# Substitutions in a nanobody against a ChrR-like cupin

The target is a ChrR-like cupin domain-containing protein from Rhodobacterales: MKKPLAITLLLMAGAAIAETTDIQLLSTDDLDWTQTSEGVAFAALKGDRFAEPYQAMVRLPAGTVSPPHVKTANMYGVLLQGEMIHYAINEDPETVRKIGPGSFYAIAGGLAHTSACVSETPCLAYLYQDGAFDFNLISN

The starting nanobody, numbered sequentially, is: EVQLVESGGGLVQAGGSLRLSCVASGISVRDRYLAWYRQPPGNERDWVATIVPGLILYADSVKGRFTVSRDNAKNTLYLQMNSLEPEDTATYYCWDQETNIWGQGTLVTVSS

Predicted structure:
């Protein structure tokens, strides 16, 4: 009497796990901040900023000025607290308008620029990049 | 190792002037990203001014009254404070952005 070999198909129960992660809620107190050597802090929201497109909260201490630099990916931000300036290295920073909370900004990948927190309180922004984070200094 | 040492604080009448000094060692102040902050009694540290190559930025509350400069020969950052007001009372700190090193602070008291 021949019995067919039972092929046990191990099904992953991933559907329930995927559905339980569809909504993410983080308060400001839940953010896990990582300090960088440039003085900017990041708190991850989505994605690994070192490997892929990502979303993060970024915090700059008041008075922080980035050195002139280029990022490879496009950067899009919404300022939540403080006041900032962003300017290309060929612009006169004295003519650049300050932006405040609720402002959107976009900085194209490959554009050499500087960013500064110019308010007396720290600057906080939501940040999206459509590629991995990098920071390439421009020699003077 | 980087060290920053502030001096020049003291008691001054409203409307008066003071010049603060921040003497650096372990770095050169030339072309450095440096800043002044202040901490009013019982409050958090507030930004005052930042100096970087080609740019000096001031907080709105001090613009026109305070001036930052550097003397490369003395390796010193200065903060000239004019038209002082009681609200300027604070411990003043200098800060090196690259190393995140703070000085010990110098107290400024502005009496009415």
């Amino acid at each position: 009497m021949k019995k067919p070999l039972a092929i046990t198909l191990l099904l992953m129960a991933g559907a329930a796990i995927a559905e339980t992660t569809d909504i993410q809620l983080l308060s400001t107190d839940d953010l896990d901040w990582t300090q960088t050597s440039e003085g900017v802090a990041f708190a991850a929201l989505k994605g690994d900023r070192f490997a892929e497109p990502y979303q993060a909260m970024v915090r700059l201490p008041a008075g922080t000025v980035s050195p002139p630099h280029v990022k490879t990916a496009n950067m899009y931000g919404v300022l939540l607290q403080g006041e900032m300036i962003h300017y290309a290295i060929n612009e006169d920073p004295e003519t650049v308008r300050k932006i405040g909370p609720g402002s959107f900004y976009a900085i194209a990948g490959g554009l050499a620029h500087t960013s500064a927190c110019v308010s007396e309180t720290p600057c906080l922004a939501y940040l999206y990049q459509d590629g991995a984070f990098d920071f390439n200094l421009i020699s003077n | 190792e980087v060290q920053l040492v502030e001096s020049g604080g003291g008691l001054v009448q409203a409307g008066g002037s003071l010049r603060l000094s921040c003497v650096a060692s372990g770095i050169s102040v030339r072309d450095r990203y440096l800043a002044w902050y202040r901490q009013p009694p019982g409050n958090e540290r507030d930004w005052v001014a930042t100096i970087v190559p080609g740019l000096i930025l001031y907080a709105d509350s001090v613009k026109g009254r305070f001036t930052v400069s550097r003397d490369n020969a003395k390796n010193t950052l200065y903060l000239q404070m004019n038209s002082l007001e009681p609200e300027d009372t604070a411990t003043y700190y200098c800060w090196d952005q690259e190393t995140n090193i703070w000085g010990q602070g110098t107290l400024v008291t502005v009496s009415s």

Every structure and change in binding here is a computed prediction, with nothing measured at the bench.

1. We begin with E98Q and T99N in the binder's CDR3. Glu98 grazes target Ser37, and Thr99 has no lasting contact. This variant is predicted to bind about as well as its parent, the best design so far, so we keep the parent. Neither new amide settles against the target.

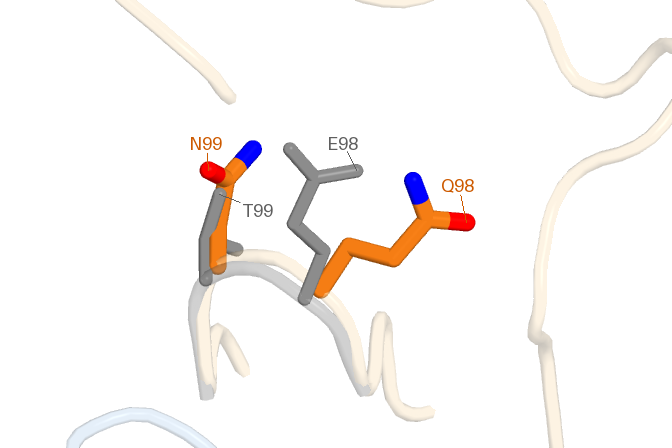
E98Q and T99N, with old side chains gray and new ones orange; target residues, otherwise blue, are too distant to appear. These views use one predicted model apiece and draw its polar contacts as dashes; the text follows the consensus of the predictions, so the two can differ.

2. Next come V52A in CDR2 and W95N in CDR3. Val52 rests on target Val65, and Trp95 brushes target Thr64. With this pair, predicted affinity rises, and we have a new parent. Neither smaller residue holds a contact, but binder Tyr33 reaches target Pro68 and binder Asn100 hydrogen-bonds to the target's Ser37 backbone, while binder Asp60 loses its salt bridge to target Lys98. The benefit may be indirect.

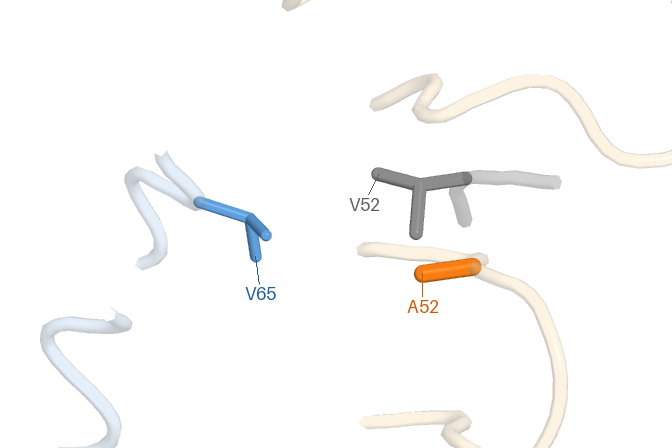
V52A beside target Val65.

3. Now take Y33F in CDR1 and A59I in CDR2. Tyr33 lies against target Val65, Pro67 and Pro68, and Ala59 against target Glu120. Owing to these substitutions, the modelled complex weakens greatly. We get no reliable pose to inspect; the missing hydroxyl or the extra bulk at 59 could be responsible.

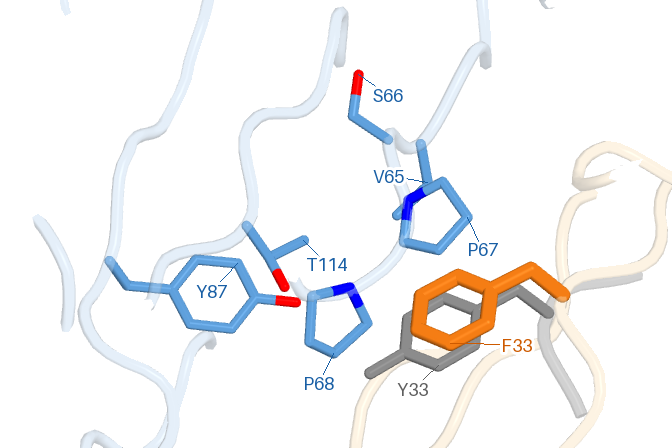
Y33F near target Val65, Pro67 and Pro68.

4. We return to E98Q and T99N, with Glu98 now leaning on target Pro67 and Leu137, and Thr99 grazing target Ser37. The variant behaves as a poorer binder in the prediction. The pose shifts, Gln98 only skims target Ser37, and binder Tyr33 leaves target Pro68. The pair may cost more here because Glu98 has packing to lose.

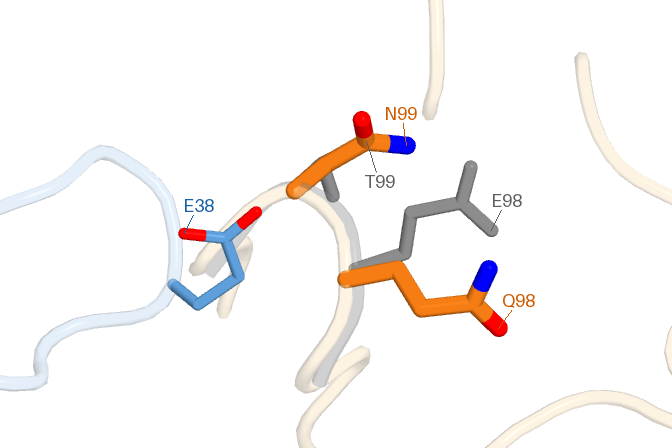
E98Q and T99N near target Glu38, with the parent overlaid on the new pose.

5. This design combines L57Q in CDR2 with T99S. Leu57 sits on target Val118, and Thr99 brushes target Ser37. With both changes, predicted affinity falls sharply. Gln57 still meets target Val118, and Ser99 has no stable partner. The contacts explain little, though a polar amide may suit that valine poorly.

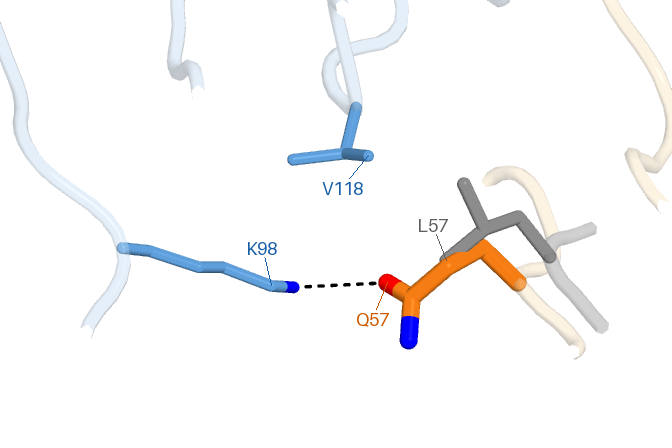
L57Q with target Lys98 and Val118.

6. Here N95W restores the tryptophan, alongside T99N. Asn95 has no lasting contact, and Thr99 just reaches target Ser37. Owing to the pair, the modelled complex strengthens, and both carry forward. In a shifted pose, Trp95 lies on target Pro61, while Asn99 still grazes target Ser37. Framework Tyr37 and Trp47 gain packing on target Ala62 and Val118, respectively. An aromatic ring against proline plausibly helps, but we cannot separate the substitutions.

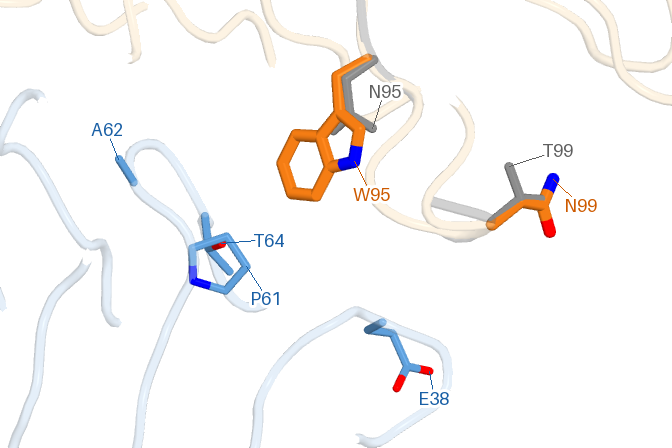
N95W and T99N with target Glu38, Pro61, Ala62 and Thr64, the parent overlaid on the new pose.

7. Consider T50D and L57Q, both in CDR2. Thr50 hydrogen-bonds to the target's Gly63 backbone, and Leu57 lightly touches target Val65, Ile85, Ala116 and Val118. The variant is predicted to be a severely compromised binder. No trustworthy pose emerges. Burying a carboxylate could be costly, as could putting an amide on that nonpolar patch.

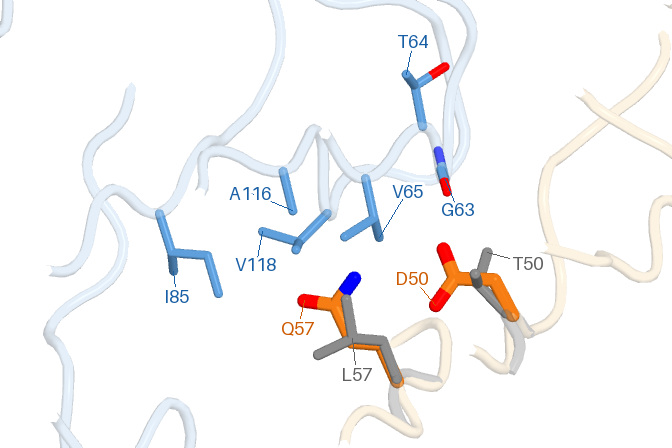
T50D and L57Q overlaid on the parent's pose, near target Gly63, Val65, Ile85 and Val118.

8. Next we have A59Y and, in CDR3, Q97I. Ala59 meets target Glu120; Gln97 rests on target Thr64 and hydrogen-bonds to the target's Val65 backbone. With these substitutions, computed affinity drops steeply. The binder cannot be placed with confidence. Tyrosine may be too large, and isoleucine's side chain cannot hydrogen-bond.

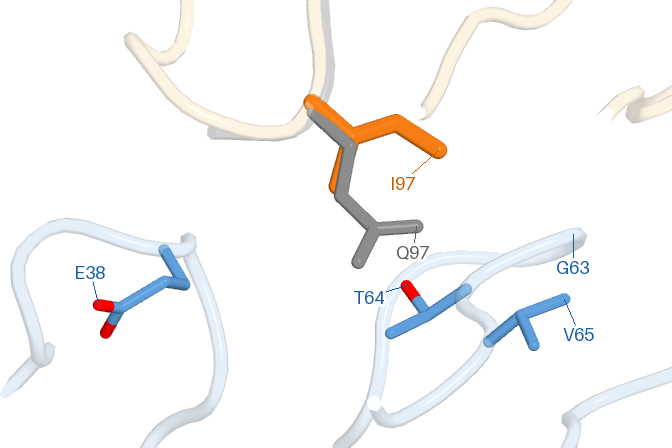
Q97I overlaid on the parent's pose, near target Thr64 and Val65.

9. We turn to L55P in CDR2 and N100S in CDR3. Leu55 lies against target Val65 and Pro93, while Asn100 skims target Gln35, Ser37 and Gly39. The modelled complex stays about as strong as before, and the parent stands. Pro55 touches the target only lightly, Ser100 lets go, and binder Tyr33 picks up target Ser66. Both substituted positions seem to have some latitude.

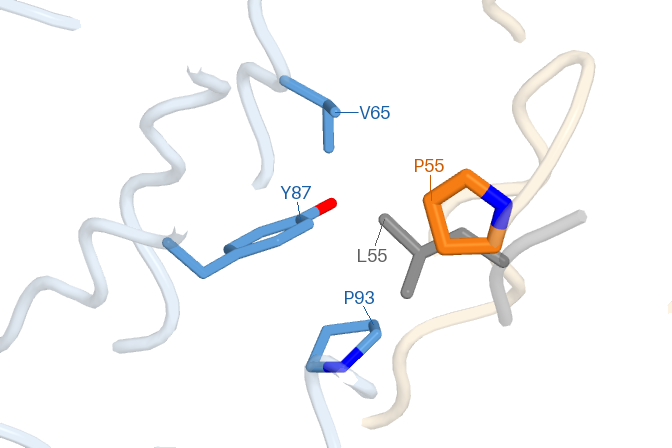
L55P with target Val65, Tyr87 and Pro93.

10. Now I56R in CDR2 accompanies E98Q. Ile56 has no stable contact, and Glu98 brushes target Ser37 and Glu38. This variant is predicted to be an improved binder and becomes the parent. Arg56 just reaches target Glu94, and Gln98 keeps the same light contacts. Adding positive charge near one glutamate and removing negative charge near another could each help.

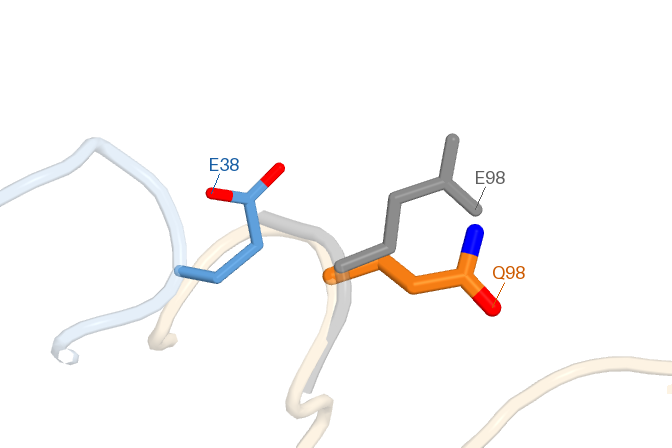
E98Q beside target Glu38.

11. This design pairs T50D with N99Q. Thr50 bonds to the target's Gly63 backbone, and Asn99 grazes target Ser37. With the pair, expected affinity falls a long way. There is no dependable pose. Design 7 shares T50D, which casts suspicion on aspartate, a side chain that normally cannot donate a hydrogen bond as threonine can.

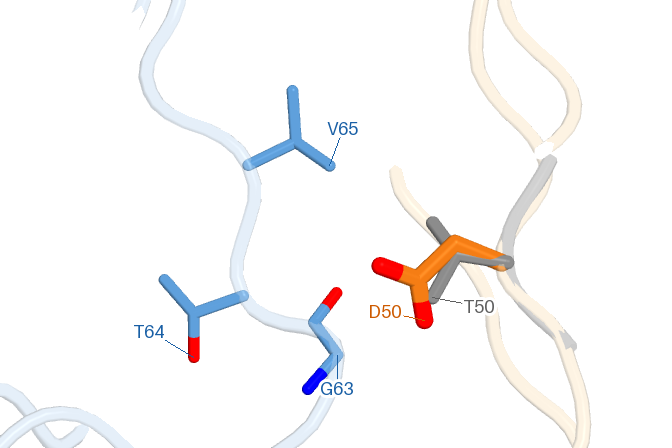
T50D overlaid on the parent's pose, near target Gly63, Thr64 and Val65.

12. Take Y33H with T50P. Tyr33 covers target Val65 and Pro67, and Thr50 holds its bond to target Gly63. Owing to these changes, the predicted complex becomes far weaker. Its geometry is uncertain, but histidine offers a smaller, more polar ring, and proline removes the hydroxyl and may distort the binder's strand.

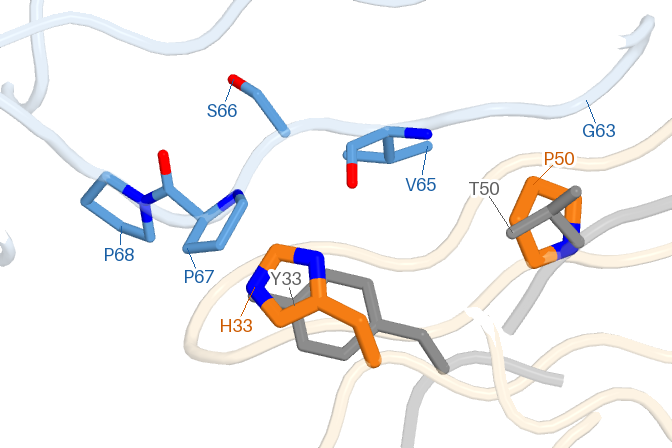
Y33H and T50P with target Gly63, Val65 and Pro67.

13. Next are T50Q and L57F. Thr50 bonds to target Gly63, and Leu57 skims the patch around target Val118. The variant behaves as a much poorer binder in the prediction. Yet Gln50 keeps the hydrogen bond and adds packing, and Phe57 presses on target Val65, Ile85, Pro93 and Val118. Binder Leu55 does lose target Val65, so crowding is possible, but the contacts alone don't explain the drop.

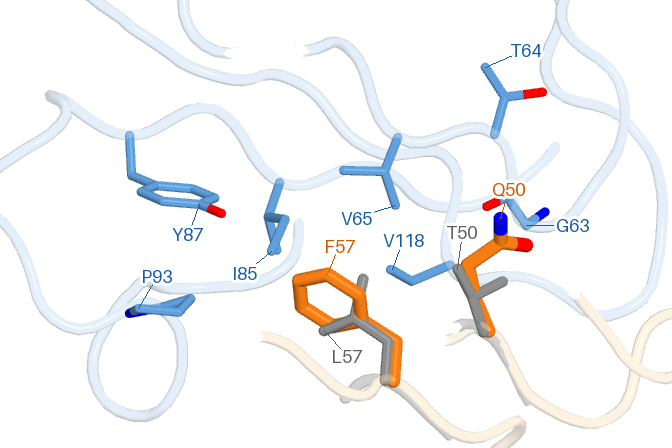
T50Q and L57F with target Gly63, Val65, Ile85, Pro93 and Val118.

14. Here we have Y33D and Q97L. Tyr33 rests on target Val65 and Pro67, and Gln97 on target Thr64, with its bond to the target's Val65 backbone. With these substitutions, predicted affinity plunges. Asp33 keeps only target Val65, Leu97 keeps only target Thr64, and binder Trp47 loses its backbone hydrogen bond with target Glu120. Losing the ring, the amide or both probably matters.

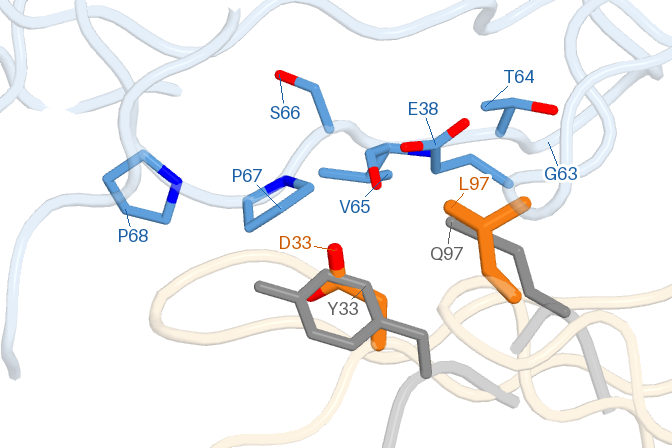
Y33D and Q97L with target Thr64, Val65 and Pro67.

15. Consider L57G with A59L. Leu57 brushes the target's nonpolar patch, and Ala59 sits against target Glu120. Owing to the pair, the modelled complex weakens severely. The pose shifts and Gly57 holds no contact. Leu59 still meets target Glu120, but binder Trp47 loses both its packing and its backbone bond there, perhaps displaced by the larger neighbor.

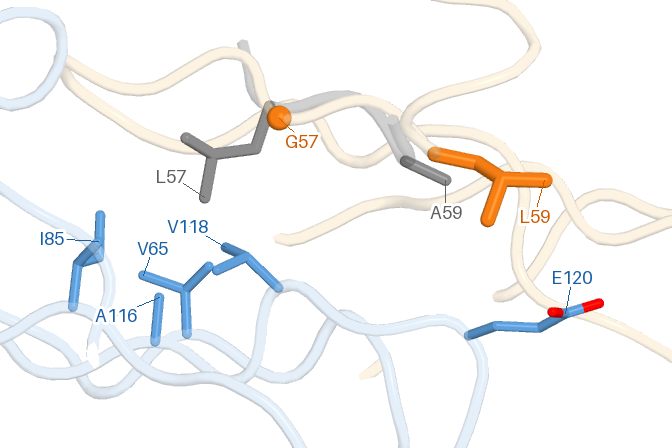
L57G and A59L with target Val65, Ile85, Val118 and Glu120.

16. Now take L55V and L57R. Leu55 lies on target Val65 and Pro93, with Leu57 skimming the adjoining patch. This variant is predicted to be a far weaker binder. Val55 loses those contacts, and Arg57 lies against target Ile85. Since design 9 tolerates lighter contact at 55, charge on a nonpolar surface is the likelier cause.

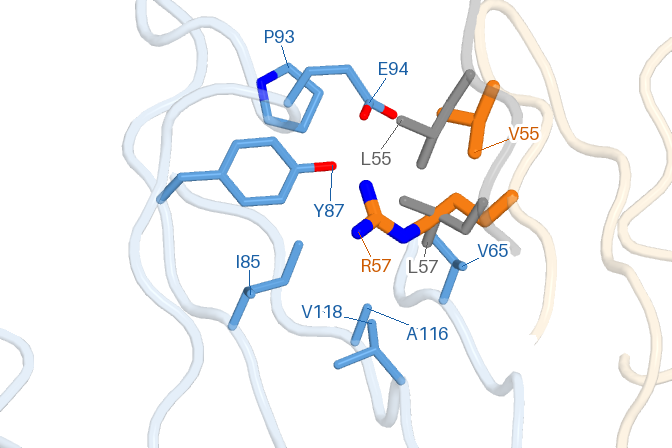
L55V and L57R with target Val65, Ile85, Pro93 and Val118.

The best overall is design 10, carrying V52A, I56R, E98Q and T99N. It is predicted to bind far better than the start, through a confidently modelled interface.

Its sequence is: EVQLVESGGGLVQAGGSLRLSCVASGISVRDRYLAWYRQPPGNERDWVATIAPGLRLYADSVKGRFTVSRDNAKNTLYLQMNSLEPEDTATYYCWDQQNNIWGQGTLVTVSS

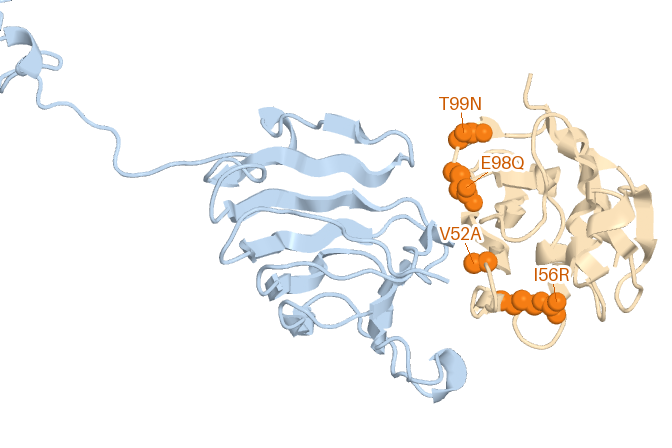
The final complex, with the target pale blue, the binder pale orange and side chains that differ from the start as orange spheres.

So what does this target want? The predictions favor hydrogen bonds to its backbone at Ala62, Gly63 and Val65, supplied by binder Tyr37, Thr50 and Gln97. Around these they favor aromatic packing: binder Tyr33 on target Val65 and Pro67, and binder Trp47 across target Ala62, Gly63 and Val118 to Glu120. Binder Trp95 adds a contact with target Pro61, though it seems dispensable. Framework Ser61 and Asp60 pair with target Glu120 and Lys98, but no design tests the framework directly.

On the binder, the predictions also favor leucine at 57, small alanines at 52 and 59, and perhaps positive or neutral side chains at 56 and 98, facing target glutamates. They disfavor replacing Tyr33 or Thr50, enlarging Ala59, making 97 hydrophobic, or making 57 polar, charged, aromatic or tiny. Because the substitutions come in pairs, each of these single-position preferences remains an inference.